# Side-chain substitutions in a minibinder against a Sphingomonas PilZ domain

The target was a PilZ domain-containing protein from Sphingomonas.

Target sequence: MPTSVMNVRPQARRKIFQLGELCLGDRSLRVHLLDVSEGGARLHCPTVLSVGTAVTLRWQQENWRAVVVWAGSNKCGVRFIAPLAHSSIEALTAPL

Starting binder sequence: SAAFRRFAREYPRILGRVLRSAQSPSEQRLLLRILTEDSIADLAADNPGASRREVRRMYRAGRRPHRRRLRRHARRLAQ

Backbone model:
């Protein structure tokens, strides 16, 4: 049995607040990507989405398939089907 | 601290994205509320011994140089 728990900050999510688009079938929603990691993103989304909805997150010329894993009235979380490439994370967080 | 310096460097850049991309006063208010909550949470996580009051003080100090910018954009969206 463990005698201590090391409080290690989870894999850092980078706060980015980038404008993006969330595609659901033949419609799309204007969203902000609030933060991002290789495995997922937290979004500001004005529409309440159903958990389990398959979506495509678009940012610039990138498209990332994802699934909604939680949802609230103004925010949701998505999990990427495939982890984002490190170059994509770098582009999202770049100071340019 | 390193945590505060990171916050102070990044906050104005993210603030700029929010202010440029919001299409209505209500959208701007929601995004700024989220940014505030996230900023306070990040400062708290990076300073685990700090009280809630101390964390909020750090947030206000980092925000202080940008108060005029916030007021200016709020006026524009309200027109």
């Amino acid at each position: 049995m463990p005698t201590s728990v090391m409080n290690v900050r989870p894999q850092a999510r980078r706060k980015i607040f980038q404008l993006g688009e969330l595609c659901l079938g033949d419609r799309s929603l204007r969203v902000h990507l609030l933060d991002v990691s290789e495995g997922g993103a937290r979004l500001h989304c004005p529409t309440v989405l159903s958990v389990g909805t398959a979506v495509t997150l678009r940012w610039q010329q990138e498209n990332w398939r994802a699934v909604v894993v939680w949802a609230g009235s103004n925010k949701c979380g998505v999990r990427f089907i495939a982890p984002l490439a490190h170059s994509s994370i770098e582009a999202l967080t770049a100071p340019l | 601290s390193a945590a505060f310096r990171r916050f102070a460097r990044e906050y104005p850049r993210i603030l700029g994205r929010v202010l440029r991309s919001a299409q209505s006063p209500s959208e701007q208010r929601l995004l700024l509320r989220i940014l505030t909550e996230d900023s306070i949470a990040d400062l708290a996580a990076d300073n685990p011994g700090a009280s809630r009051r101390e964390v909020r003080r750090m947030y206000r100090a980092g925000r202080r140089p940008h108060r005029r910018r916030l007021r200016r954009h709020a006026r524009r969206l309200a027109q």

All structures and binding outcomes here were computational predictions, and none was measured in an experiment.

## 1. Ile14Val

The starting binder served as the first working design, the best so far against which a mutant was compared. Its Ile14, in helix 1, rested against target Lys15 and Phe17. The Ile14Val mutant was predicted to lose much of its affinity and could not be placed reliably on the target. Valine is one carbon shorter, so it probably filled this hydrophobic contact less well.

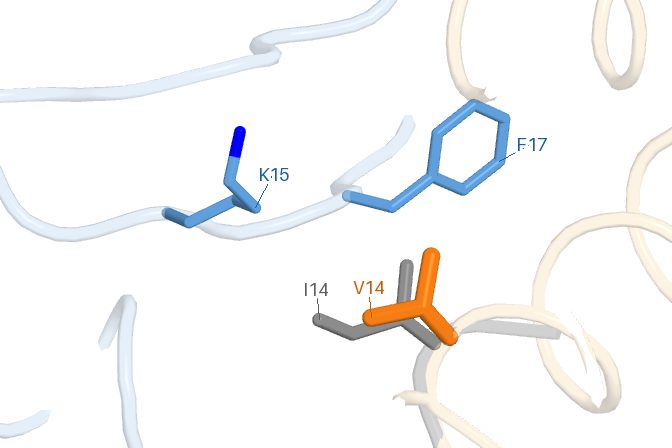
Ile14Val beside target Lys15 and Phe17, with the old side chain in gray, the new one in orange and target residues in blue. These views use one predicted model apiece and draw its polar contacts as dashes; a bond that most other predictions lack is treated as absent in the text.

## 2. Glu27Trp

Binder Glu27, in helix 2, formed a salt bridge with target Arg30. Replacing it with tryptophan greatly destabilized the modelled complex, and no dependable binding arrangement emerged. Tryptophan can stack against arginine, but here it apparently could not stand in for a negative charge.

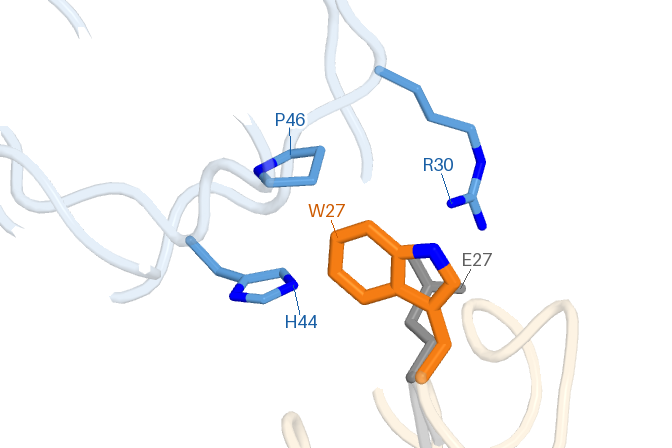
Glu27Trp laid onto the earlier design's pose, near target Arg30, His44 and Pro46.

## 3. Asp38Trp

Further along helix 2, binder Asp38 paired with target Arg42 while lying close to the like-charged target Asp35. The binder bearing Asp38Trp was predicted to stick far worse than the working design, and its placement was uncertain. Any relief of repulsion was probably outweighed by the lost salt bridge and the added bulk.

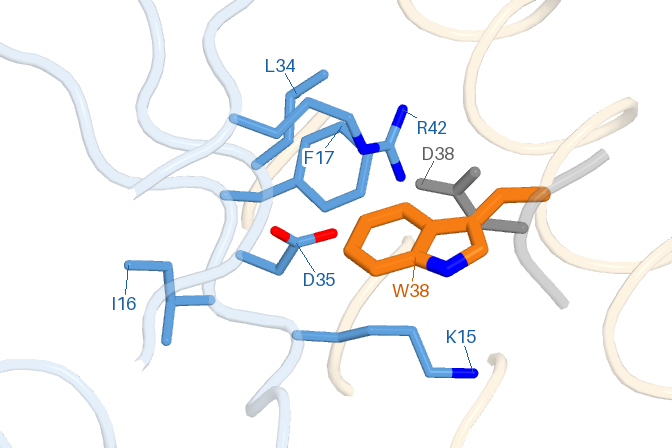
Asp38Trp among target Lys15, Ile16, Phe17, Leu34, Asp35 and Arg42.

## 4. Glu27Lys

This substitution reversed the charge of binder Glu27, the partner of target Arg30. The mutant lost predicted affinity, though less than with tryptophan, and its position on the target was unresolved. Lysine cannot form that salt bridge, which was the likely cost.

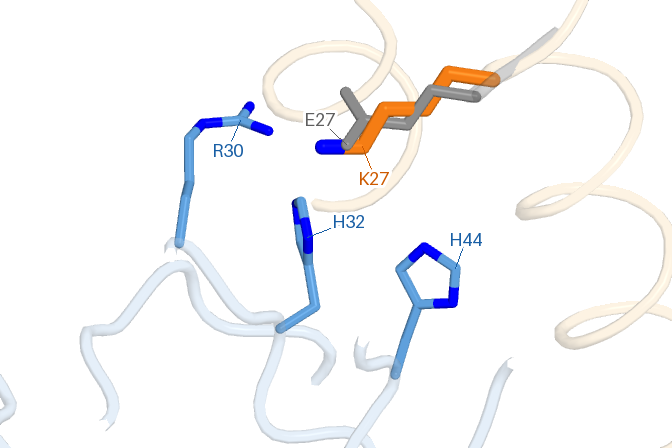
Glu27Lys laid onto the earlier design's pose, near target Arg30, His32 and His44.

## 5. Glu27Phe

Phenylalanine put a neutral ring in place of the binder carboxylate facing target Arg30. The computed complex was severely destabilized, again without a trustworthy pose. Together, the substitutions at position 27 suggested a need for the acid, with rigid rings tolerated even less than a flexible positive chain.

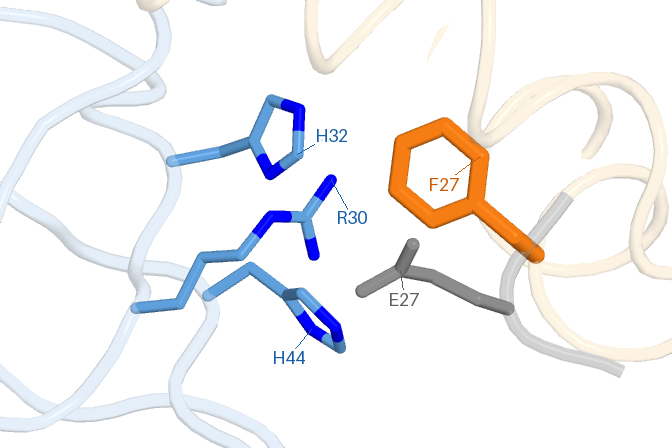
Glu27Phe laid onto the earlier design's pose, near target Arg30, His32 and His44.

## 6. Asp38Glu

Glutamate lengthened binder Asp38 by one methylene while keeping the charge that paired with target Arg42. This binder was expected to stick worse than the working design and could not be docked with certainty. The loss was smaller than with tryptophan, suggesting that charge helped but that its exact placement also mattered.

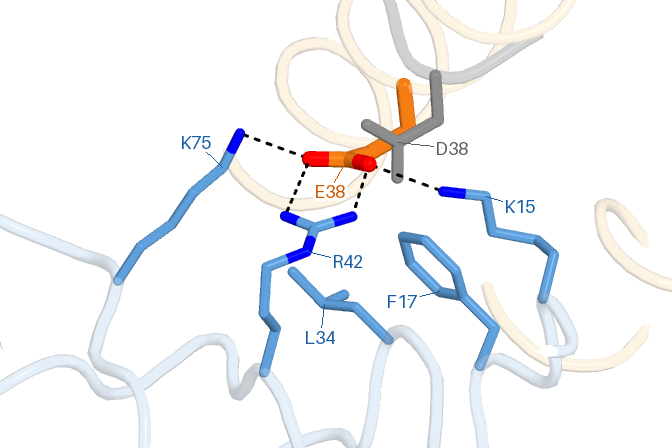
Asp38Glu among target Lys15, Phe17, Leu34, Arg42 and Lys75.

## 7. Val18Leu

Binder Val18, in helix 1, touched the ring of target Phe17. The Val18Leu mutant lost predicted affinity. Leu18 still met Phe17, and binder Gln23 gained a hydrogen bond to target Arg30, but binder Ile34 lost its contact with Phe17. Leucine's shape may have disturbed the way the two helices shared that ring.

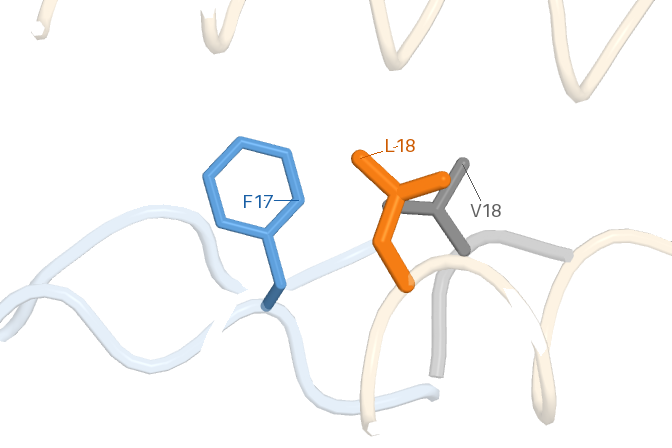
Val18Leu beside target Phe17.

## 8. Ala45Met

Binder Ala45, in helix 2, had no lasting contact with the target. Changing it to methionine stabilized the predicted complex, and this mutant became the working design. Met45 made no consistent contact either, so the contacts did not explain the gain.

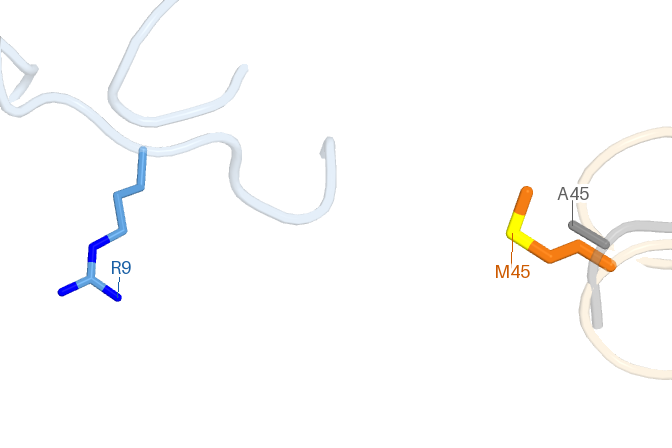
Ala45Met with target Arg9.

## 9. Arg13His/Ile34Lys

Binder Arg13, in helix 1, lay against target Pro95, while binder Ile34, in helix 2, touched target Phe17, Leu34 and Lys75. The binder bearing Arg13His/Ile34Lys was predicted to stick far worse than the working design, with no reliable placement. A positive charge in a hydrophobic patch bordered by Lys75 was a plausible cause, but the effect of the histidine could not be separated from it.

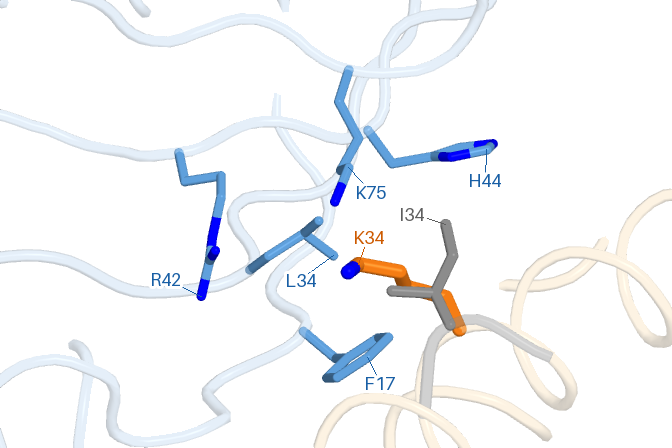
Ile34Lys among target Phe17, Leu34, Arg42, His44 and Lys75.

## 10. Asp38Asn

In the working design, binder Asp38 touched target Lys15, paired with Arg42 and remained near Asp35. The Asp38Asn mutant suffered a large loss of predicted affinity, and its binding mode was unclear. Asparagine is almost the same size as aspartate but neutral, so this was the cleanest indication that the charge mattered.

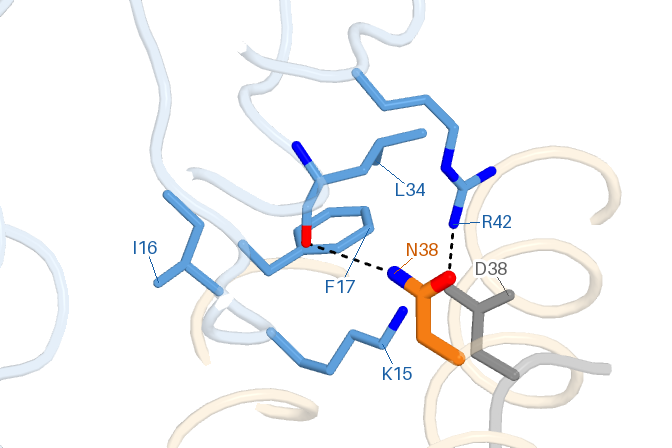
Asp38Asn among target Lys15, Ile16, Phe17, Leu34 and Arg42.

## 11. Leu30Gln

Binder Leu30, in helix 2, leaned on target His44 and Asn74. Leu30Gln stabilized the modelled complex and was carried forward alongside Met45. Gln30 formed a hydrogen bond with His44, and binder Ile34 gained a contact with the same histidine. An amide probably suited these polar target residues better than a hydrocarbon did.

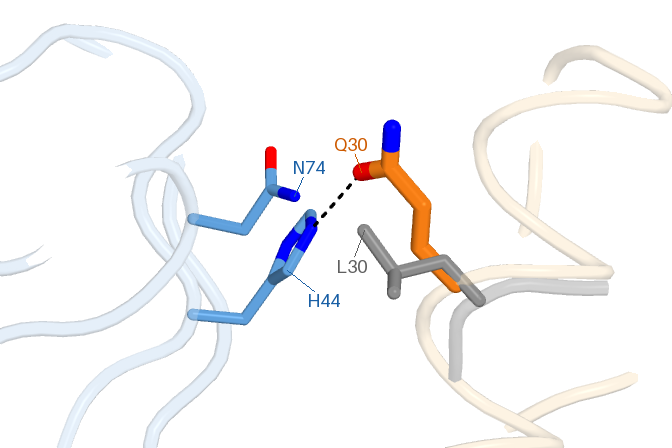
Leu30Gln beside target His44 and Asn74.

## 12. Arg17Met/Glu27Asp

Binder Arg17, in helix 1, hydrogen-bonded to the backbone of target Ile16 and Ala94 and touched Gln18 and Leu96. Binder Glu27 paired with target Arg30. With Arg17Met/Glu27Asp, the binder was expected to stick far worse than the working design.

The pose shifted, with Met17 lying against target Ile16, Phe17 and Thr93, and Asp27 making no persistent contact. Binder Ser21 lost its hydrogen bonds to target Arg30 and His32, and binder Ile14 slid from Phe17 to Lys15. Binder Arg13 gained bonds to the backbone of target Lys15 and Thr93. Methionine cannot supply arginine's hydrogen bonds, and aspartate may have been too short to reach Arg30, but neither could be blamed alone.

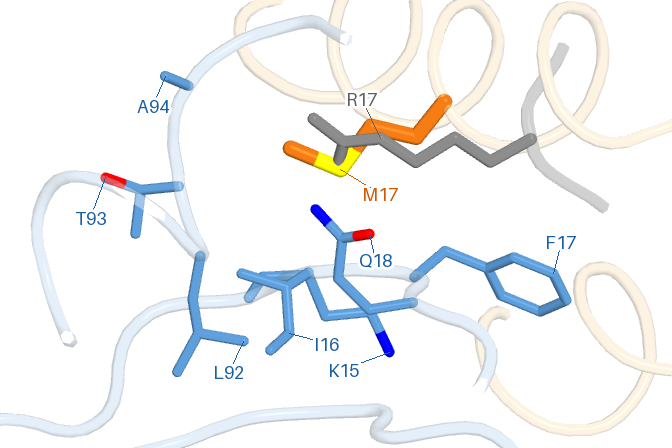
Arg17Met among target Lys15, Ile16, Phe17, Gln18, Leu92, Thr93 and Ala94.

## 13. Val18Ile

Isoleucine added one carbon to binder Val18, which touched target Phe17. The mutant kept about the same predicted affinity, and the working design retained valine. Ile18 still met Phe17, and binder Glu10 gained a salt bridge with target Lys15. Isoleucine branches at the beta carbon, as valine does and leucine does not, so shape probably counted for more than size here.

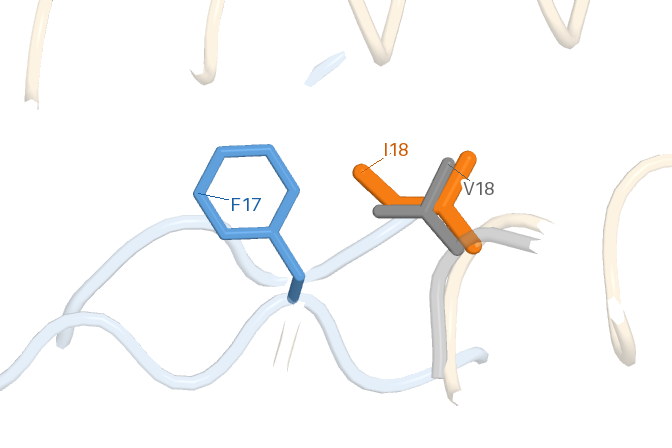
Val18Ile beside target Phe17.

## 14. Leu35Ala

Binder Leu35, in helix 2, also lay against target Phe17. Trimming it to alanine strongly destabilized the computed complex. Ala35 still touched the ring, binder Arg13 gained a hydrogen bond to the backbone of target Thr93, and binder Asp38 gained a contact with target Lys15. A methyl group probably buried too little of Phe17, even though the contact survived.

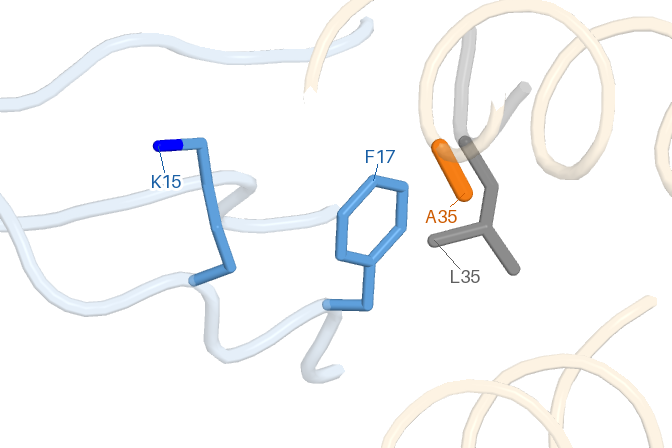
Leu35Ala near target Lys15 and Phe17.

## 15. Ile34Leu/Asp38Glu

Binder Ile34 touched target Phe17, Leu34, His44 and Lys75, and binder Asp38 paired with target Arg42 near Asp35. The binder bearing Ile34Leu/Asp38Glu was predicted to stick far worse than the working design.

The new leucine no longer reached target Leu34, and binder Gln30 lost its hydrogen bond to His44. Glu38, still near Asp35, formed salt bridges with target Lys15, Arg42 and Lys75, while binder Arg13 picked up a contact with target Pro95. Extra ion pairs evidently did not guarantee a better outcome. Asp38Glu alone had been unfavorable in an earlier working design, so the leucine's share of the loss remained uncertain.

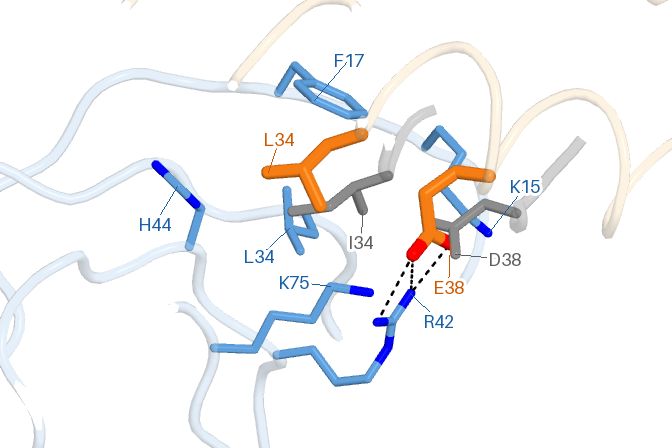
Ile34Leu/Asp38Glu among target Lys15, Phe17, Leu34, Arg42, His44 and Lys75.

## 16. Pro12Ala/Ile14Leu

Both positions lay in binder helix 1, where Pro12 had no regular target contact and Ile14 now touched target Ile16 and Phe17. The Pro12Ala/Ile14Leu mutant gained predicted affinity and became the working design.

Ala12 likewise stayed clear of the target, while Leu14 spanned Lys15, Ile16 and Phe17. Binder Glu10 gained a salt bridge with target Arg14, and binder Arg13 bonded to the backbone of target Lys15. Binder Glu27 settled against target Arg30, and binder Asp38 was no longer close to target Asp35. Removing proline may have steadied the helix, and leucine may have fitted where valine fell short, but neither substitution was tested alone.

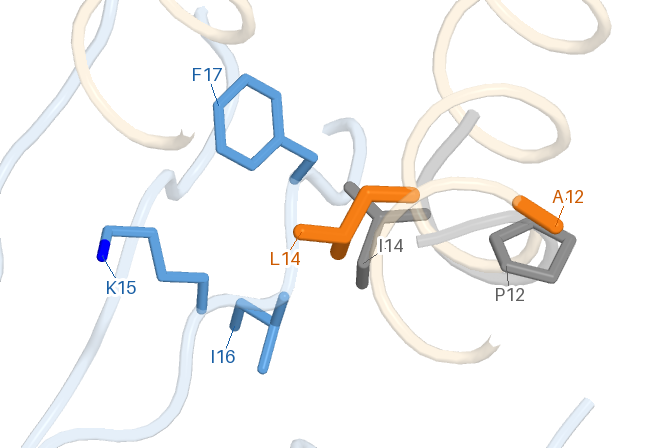
Pro12Ala/Ile14Leu with target Lys15, Ile16 and Phe17.

## 17. Ser21Thr

Binder Ser21, in helix 1, hydrogen-bonded to target Arg30 through its backbone and both touched and hydrogen-bonded to target His32. Ser21Thr left the predicted stability of the complex essentially unchanged, so serine stayed. Thr21 kept these interactions and added a contact with target Leu19. The retained hydroxyl probably mattered more than the extra methyl group.

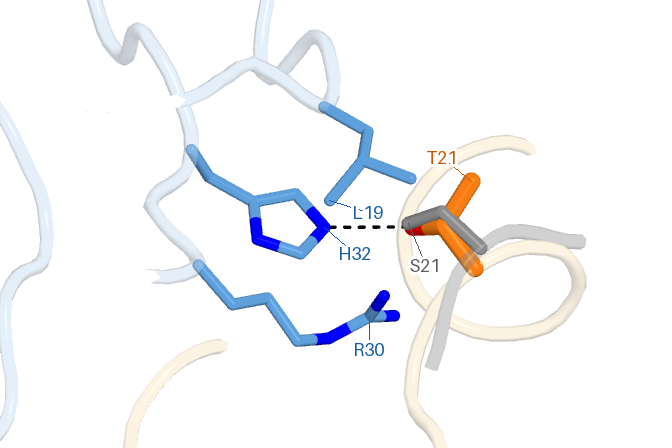
Ser21Thr near target Leu19, Arg30 and His32.

## 18. Gln30Thr

Binder Gln30 hydrogen-bonded to target His44 and touched Asn74. The binder bearing Gln30Thr was expected to stick worse than the working design. Thr30 kept the Asn74 contact but not the bond to His44, and binder Glu27 no longer lay snugly against target Arg30. Polarity alone seemed insufficient, since threonine probably lacked glutamine's reach.

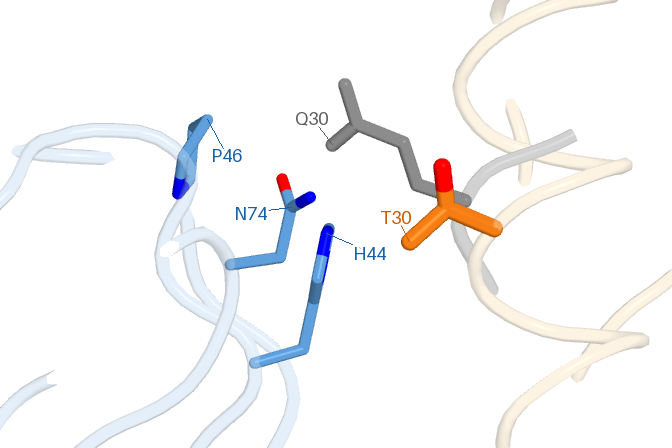
Gln30Thr near target His44, Pro46 and Asn74.

## What the target wanted from a binder

The best design was mutant 16, which carried Pro12Ala/Ile14Leu/Leu30Gln/Ala45Met. It was predicted to bind far better than the starting binder, and its interface was modelled with confidence.

Final binder sequence: SAAFRRFAREYARLLGRVLRSAQSPSEQRQLLRILTEDSIADLAMDNPGASRREVRRMYRAGRRPHRRRLRRHARRLAQ

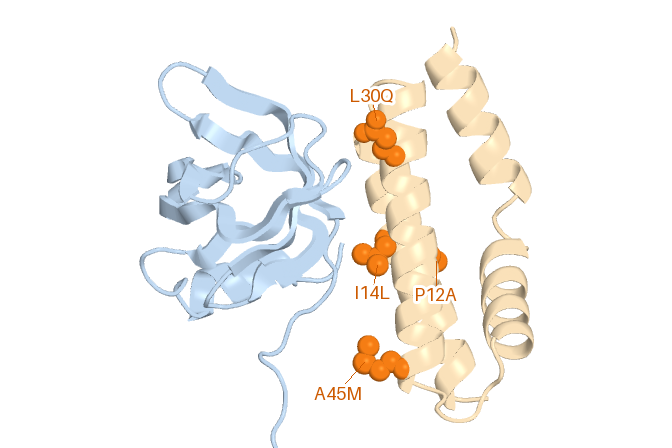
The whole final complex, with the target in pale blue, the binder in pale orange and the side chains that differ from the start as orange spheres.

The predictions favored a closely fitted hydrophobic cluster around target Phe17, built from binder Leu14, Val18, Ile34 and Leu35, with binder Leu31 against the neighboring target His32 and His44. Position 18 accepted either valine or isoleucine.

Around this cluster, they favored polar groups of the right length. Binder Glu27 paired with target Arg30, binder Asp38 with target Arg42, and binder Gln30 reached target His44. A small hydroxyl side chain at position 21 suited target His32. Binder Arg13 and Arg17 bonded to the target backbone at Lys15 and Ile16, although neither was changed on its own. Binder Glu10, Glu37 and Asp42 added salt bridges with target Arg14, Lys75 and Lys15, respectively, but were never varied. Met45 was favored without an evident contact, and Ala12 only in company with Leu14.

The predictions argued against shrinking binder positions 14 or 35, placing leucine at 18 or threonine at 30, removing the negative charge at 27 or 38, and lengthening Asp38. Lysine or leucine at 34, histidine at 13, methionine at 17 and aspartate at 27 also appeared unfavorable, though only as parts of double mutants.